The target was a DUF2642 domain-containing protein from Paenibacillus.

Target sequence: MKYKIEIRKAIEGSLQLYVRTLESNYTGIAATSQDTTRLKLVTKEGAVWIPIHEINHVSTVLTIKTQKNDLDHK

Starting antibody Fv, with heavy (HC) and light (LC) chains each numbered sequentially: VH: EVKLEESGGGLVQPGGSLKLSCAASGFPIDDSEMSWVRQTPDKRLELVAATLAGSDITYYPDSVKGRFTISRDRAKNTLYLQMSSLKSEDTAMYYCTRFLDSSDVGSGYWGQGTLVTVSA VL: DIVMTQSQKFMSTSVGDRVTVTCKASQNVYKLLAWYQQKPGQSPKGLIYSATNRASGVPDRFIGSGSGTDFTLTISNVQSGDLAEYFCQQPFKILWTFGAGTKLELK

Modelled complex:
């Protein structure tokens, strides 16, 4: 059950996660995966499906949302 | 049963444009991750566009980024690939693909493909 | 980009033999690896997903194995209908990459 609760909450809230496995790290928005044994992380550059049992660290990345989001669309 | 039918291929001159269609049946198109994959005459396979289920998020490899656009028409249950600034290296058979999760890719619903030929 | 390498472009075999097609990933893709079969004049067909699972209708003589970076497709009791090209593919990242293919031919 390591990190399953944190991951479930992040998916429900569409939170940005920082995730480490033994060999790699990933940052992205947590999203629903049909295979519940995997964590789907979504970024502008890609999406990745990480096996949850390979995860040895999870933390939430806080993003300050500002009105400049409208300007970023240009 | 899941079915994918590609259409819209043809002969086009370099610099031209073409819009491919993939009519889907047996599932709502928004429920699945969707991709376009091409096979060039030398048999190499390359993903050229992908879009995530239930979203407007899209991805492209550098070889086509800025020239190709994947989109969905949910009312027609159809996936599109808009291609512009076509080059001879874009000549290929184009396939529409569908998957529910990365773990089932290869269990595979590919269409029959539609041929795009870019030639002067 | 995750580079998928199939080191053998061609492999010669005889009906009834056992052959092994290899695929190496440039980084860990865990068990997320697919194998496709393509016969002359046909579209690619899914054979194996998640490294070891046969797609629907695929005979038991097709065996996928491996994890991480090293993967194999083993075909036991090769039949003439198995003379085709075989491609590996990683779907670990949304931008899929494919091996260049291995063509299985008669000796």
């Amino acid at each position: 059950m390591k990190y399953k609760i944190e991951i479930r909450k992040a998916i429900e809230g569409s939170l940005q996660l920082y995730v480490r496995t033994l060999e790699s790290n990933y940052t992205g928005i947590a999203a629903t995966s049909q295979d519940t044994t995997r964590l789907k992380l979504v970024t502008k550059e890609g999406a990745v499906w990480i096996p949850i049992h390979e995860i040895n660290h999870v933390s939430t990345v806080l993003t300050i949302k500002t009105q400049k989001n409208d300007l970023d669309h240009k | 049963e899941v079915k994918l039918e590609e259409s819209g291929g043809g002969l086009v001159q370099p610099g031209g444009s073409l819009k491919l269609s993939c009519a889907a049946s047996g599932f709502p198109i928004d429920d699945s991750e969707m991709s376009w994959v091409r096979q060039t005459p030398d048999k190499r396979l390359e993903l050229v566009a992908a879009t995530l289920a239930g979203s407007d998020i899209t991805y492209y490899p550098d070889s086509v980024k800025g020239r190709f656009t994947i989109s969905r028409d949910r009312a027609k249950n159809t996936l599109y690939l808009q291609m512009s600034s076509l080059k001879s290296e874009d000549t290929a058979m184009y396939y529409c693909t569908r998957f529910l999760d990365s773990s089932d890719v290869g269990s595979g619903y590919w269409g029959q493909g539609t041929l795009v030929t870019v030639s002067a | 980009d995750i580079v998928m390498t199939q080191s053998q472009k061609f492999m010669s075999t005889s009906v009834g033999d056992r052959v092994t097609v290899t695929c190496k990933a440039s980084q860990n893709v865990y068990k997320l690896l697919a194998w496709y079969q393509q016969k002359p004049g046909q579209s690619p067909k899914g054979l194996i997903y998640s490294a070891t699972n046969r797609a629907s209708g695929v005979p038991d003589r097709f065996i996928g194995s491996g994890s991480g970076t090293d993967f194999t497709l083993t075909i036991s009791n090769v039949q003439s209908g198995d003379l085709a090209e075989y491609f590996c593919q990683q779907p670990f990242k949304i931008l899929w990459t494919f091996g260049a293919g291995t063509k299985l031919e008669l000796k």

All structures and effects on binding described here were computed, not measured.

The first mutant carried LC Y30->T in CDR-L1, where the tyrosine had hydrogen-bonded to target T21 and rested against P51 and E54. It ranked lower than the parent sequence, which was retained. The threonine made no lasting contact and the antibody shifted on the target, probably because so short a side chain could not span the gap.

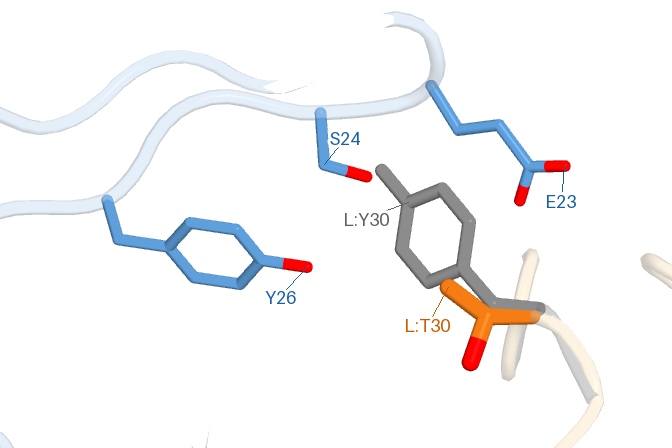
LC Y30->T near target E23, S24 and Y26, with the old binder overlaid on the new pose (old side chain gray, new side chain orange, target residues blue). Here and below, any dashes link polar atoms that lie close in one sampled model; the text counts only contacts that most of the models share.

LC Y30->L replaced the same tyrosine with an aliphatic residue. This was predicted to impair binding severely and was discarded. No reliable pose emerged, suggesting that hydrophobicity alone could not substitute for the ring and its hydroxyl.

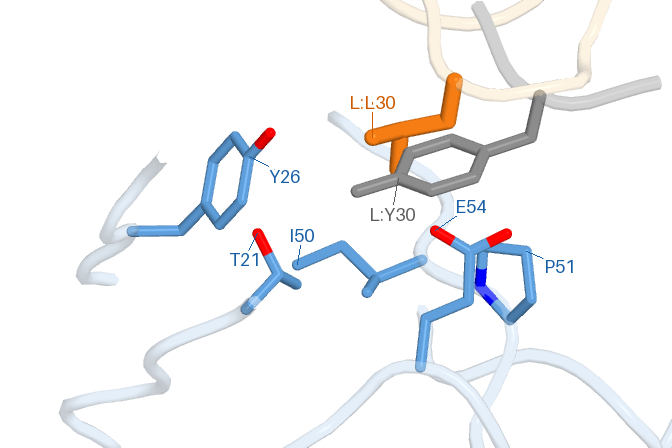
LC Y30->L with target T21, Y26, I50, P51 and E54.

LC Y30->H put a smaller polar ring at this site. The mutant was expected to be a weaker binder and was set aside. Histidine only grazed target S24, apparently lacking the reach to engage T21, P51 and E54.

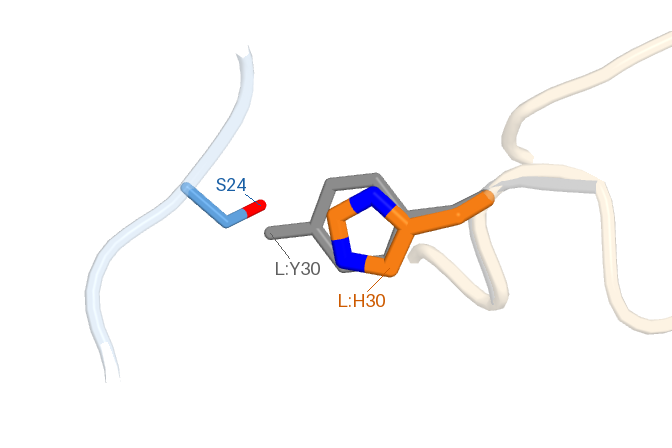
LC Y30->H beside target S24, with the old binder overlaid on the new pose.

In CDR-L3, LC F92->W enlarged a residue that had packed against target Y26, V48 and W49 and shared a backbone hydrogen bond with W49. The mutant ranked far lower and was dropped. It could not be placed with confidence, perhaps because the indole was too bulky for this patch on the target's strands.

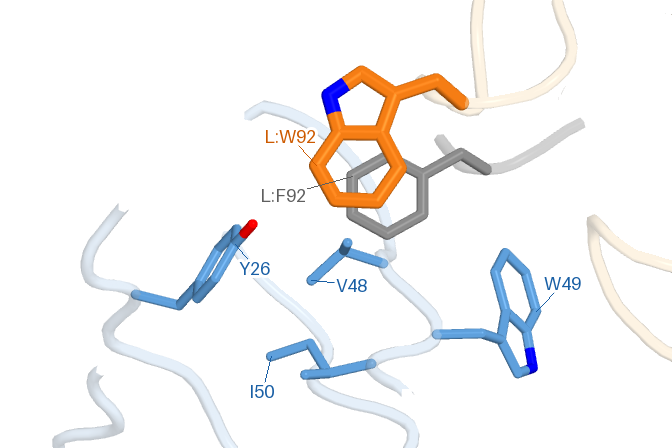
LC F92->W with target Y26, V48, W49 and I50.

HC Y59->T, in CDR-H2, removed a tyrosine that had hydrogen-bonded to the backbone of target T43 and G46 and lain against K44, E45 and G46. Predicted binding was essentially unchanged, and the parent sequence was kept. Threonine merely brushed E45 and G46. Other contacts rearranged, and gains such as a hydrogen bond from LC S50 to target R38 may have offset the losses.

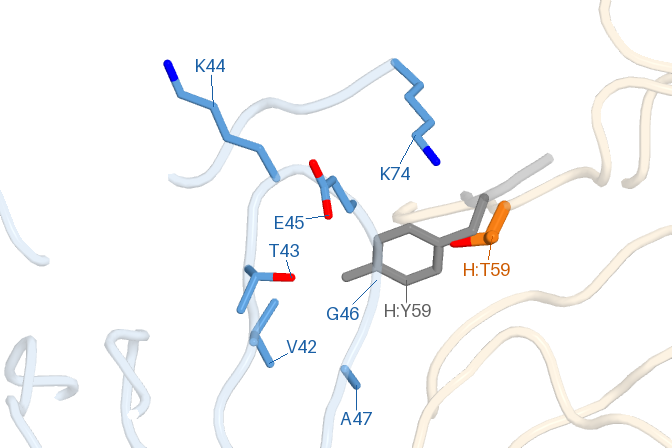
HC Y59->T with target V42 through A47 and K74.

LC F92->K exchanged the ring lying on target Y26, V48 and W49 for a flexible, charged chain. The mutation was expected to hurt and was not kept. Lysine made only a glancing contact with target A47, and the backbone bond to W49 was lost. Taken with the tryptophan result, this suggested a site that needs both nonpolar character and a close fit.

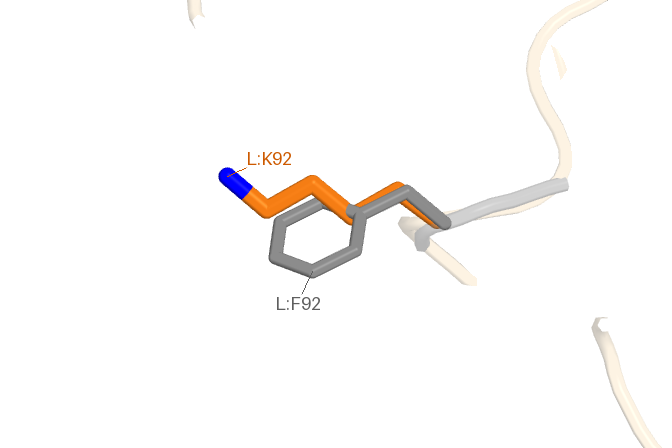
LC F92->K, with the old binder overlaid on the new pose and no target residue near enough to draw.

HC Y59->H shortened the aromatic residue bonded to the backbone of target T43 and G46. This mutant ranked lower, so the parent sequence stood. Histidine still packed against G46 but formed neither hydrogen bond. Threonine had lost those bonds without penalty, so their absence alone did not explain the result.

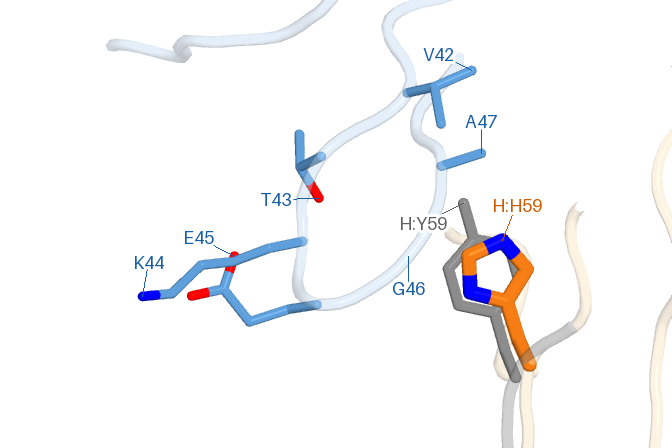
HC Y59->H with target V42 through A47.

HC Y59->K brought a positive charge to the same target loop. It was predicted to weaken binding greatly and was rejected. The model gave no dependable pose. Repulsion from target K44 was one possible cause, although acidic E45 also lay nearby.

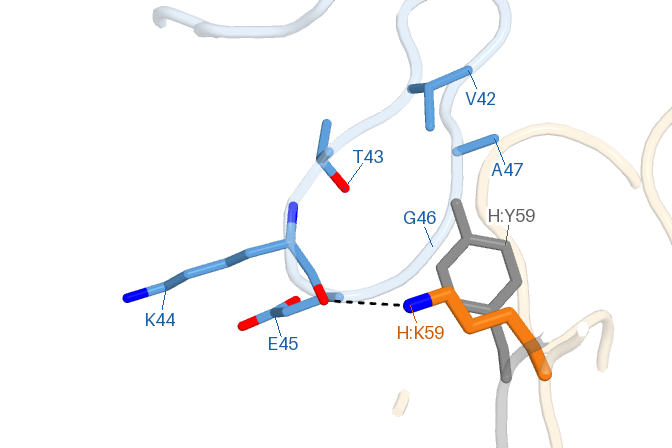
HC Y59->K with target V42 through A47.

In CDR-H3, HC D101->E lengthened an aspartate that had hydrogen-bonded to target S33 and the backbone of Q34 and D35, while sitting against the like-charged D35. The mutation was predicted to improve binding and entered the parent sequence. Glutamate kept the bonds to the Q34 and D35 backbone, packed against Q34, D35 and W49, and hydrogen-bonded to W49 and, through its own backbone, to R38. The extra methylene probably let the carboxylate reach W49 while easing repulsion from D35. LC S50 also gained a bond to target R38, whereas HC S103 lost its bond to target D35.

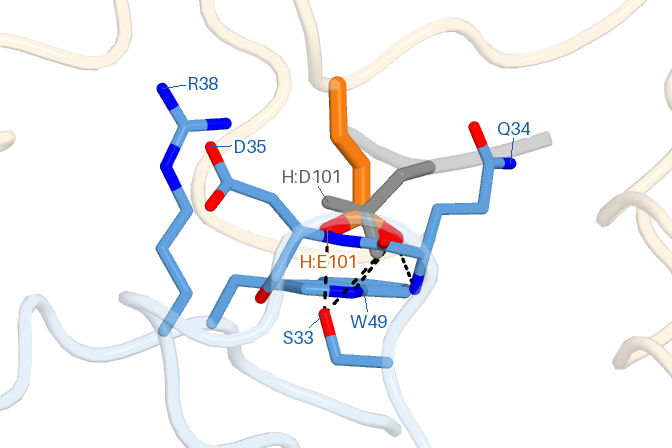
HC D101->E with target S33, Q34, D35, R38 and W49.

HC E33->D shortened a CDR-H1 residue that had formed a salt bridge with target K40 and touched W49. The mutant ranked about level with the parent sequence and was not adopted. Aspartate kept the salt bridge but not the W49 contact, implying that charge mattered more than length here.

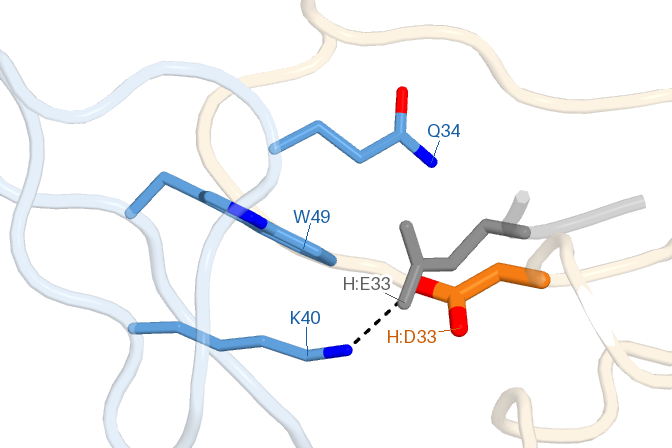
HC E33->D with target Q34, K40 and W49.

LC Y30->R replaced the tyrosine, which in the current parent sequence hydrogen-bonded to target T21 and Y26 and packed against T21, P51 and E54. A much weaker binder was expected, and the mutation was discarded. Despite the opposite charge of nearby E54, no convincing pose was found, possibly because a flexible chain could not mimic the rigid ring.

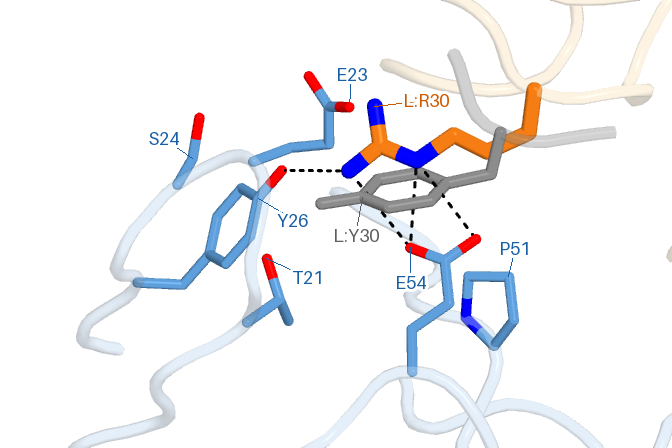
LC Y30->R with target T21, E23, S24, Y26, P51 and E54.

LC Y30->D placed a short acidic residue there instead. It ranked far below the parent sequence and was also left out. The pose was again unresolved. Aspartate probably forfeited the ring's packing and may have been repelled by target E54.

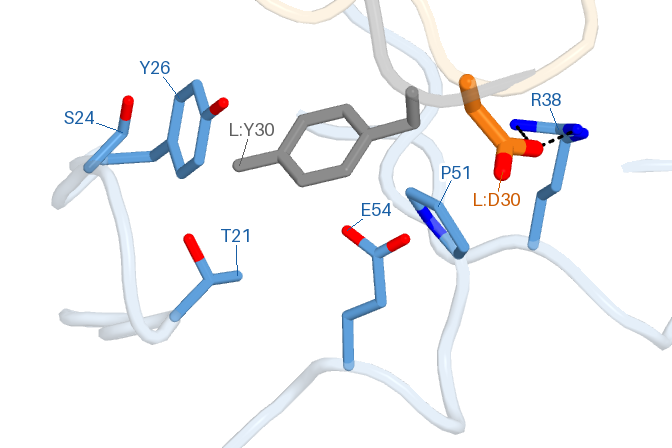
LC Y30->D with target T21, S24, Y26, R38, P51 and E54.

HC V105->S altered a CDR-H3 residue that had no persistent contact with the target. It was predicted to strengthen binding and joined HC D101->E in the parent sequence. Serine made no stable contact either, but HC S102 now touched and hydrogen-bonded to target D35, and HC L52 packed against target A47. The benefit therefore seemed indirect, perhaps arising from a change in the loop's preferred shape.

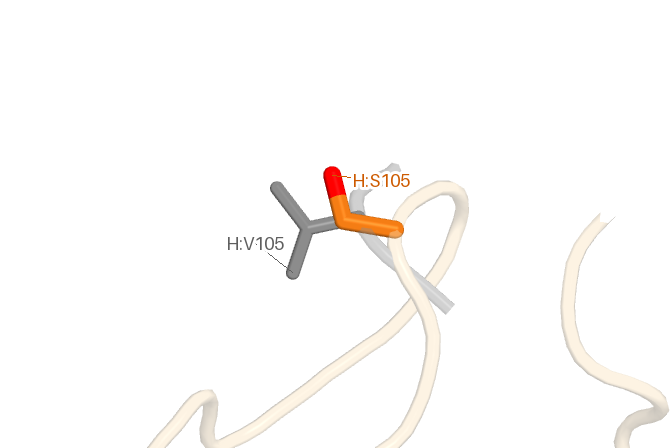
HC V105->S, with no target residue near enough to draw.

LC Y30->R was then tested in this new background, where the tyrosine bonded to target T21 and lay against P51 and E54. The mutation was expected to hurt considerably and was not retained. This time arginine formed a salt bridge with target E54, hydrogen-bonded to Y26 and packed against E23, P51 and E54. The T21 bond was lost, as was packing of LC L32 on target W49 and HC S102 on target D35. These exchanges did not readily account for so large a penalty.

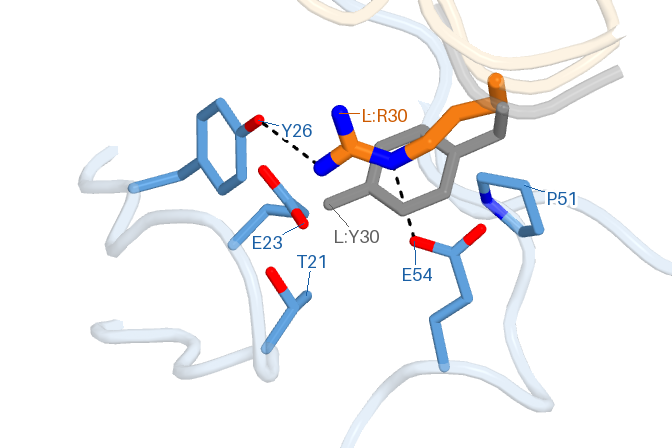
LC Y30->R with target T21, E23, Y26, P51 and E54.

HC F99->N changed a CDR-H3 residue whose only steady contact was a hydrogen bond from its backbone to target Q34. The mutant ranked much lower, leaving the parent sequence in place. Asparagine held no contact, and HC E101 and S102 lost some of their interactions with target Q34 and D35. The phenylalanine ring may thus have braced the loop.

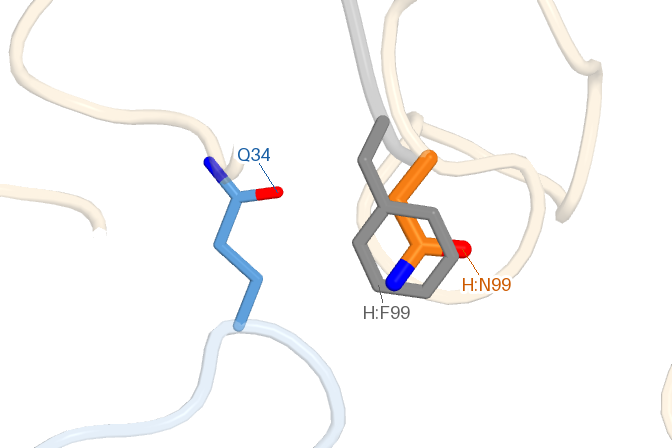
HC F99->N with target Q34.

The best design combined HC D101->E and HC V105->S. It ranked far higher than the starting antibody and had a confidently predicted interface.

Final sequence: VH: EVKLEESGGGLVQPGGSLKLSCAASGFPIDDSEMSWVRQTPDKRLELVAATLAGSDITYYPDSVKGRFTISRDRAKNTLYLQMSSLKSEDTAMYYCTRFLESSDSGSGYWGQGTLVTVSA VL: DIVMTQSQKFMSTSVGDRVTVTCKASQNVYKLLAWYQQKPGQSPKGLIYSATNRASGVPDRFIGSGSGTDFTLTISNVQSGDLAEYFCQQPFKILWTFGAGTKLELK

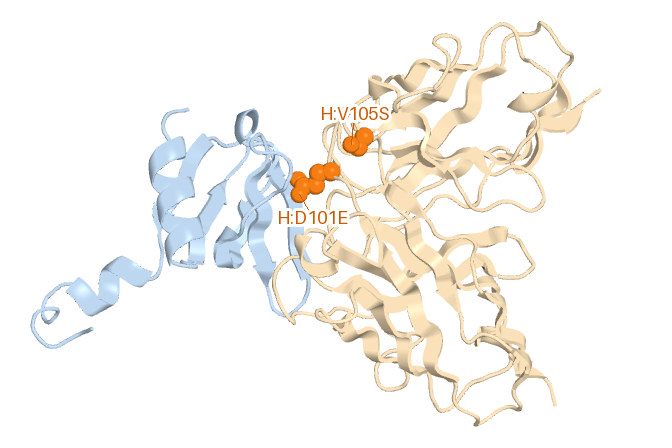
The final complex, with the target in pale blue, the binder in pale orange and side chains that differ from the start as orange spheres.

Overall, the predictions favored a binder gathered around target W49 and its neighboring strands. Phenylalanine suited LC 92, covering target Y26, V48 and W49, while the backbones of LC F92 and I94 paired with target W49 and A47. Tyrosine outranked every replacement tried at LC 30, probably because it both reached target T21 and packed on P51 and E54.

On the heavy chain, the predictions favored glutamate at HC 101 to link the target's S33 to D35 loop with W49, phenylalanine at HC 99, and serine over valine at HC 105. Either acidic residue served at HC 33 opposite target K40, and either tyrosine or threonine at HC 59. They disfavored tryptophan or lysine at LC 92, histidine or lysine at HC 59, asparagine at HC 99, and trading the LC Y30 ring for a charge, even one able to form a salt bridge.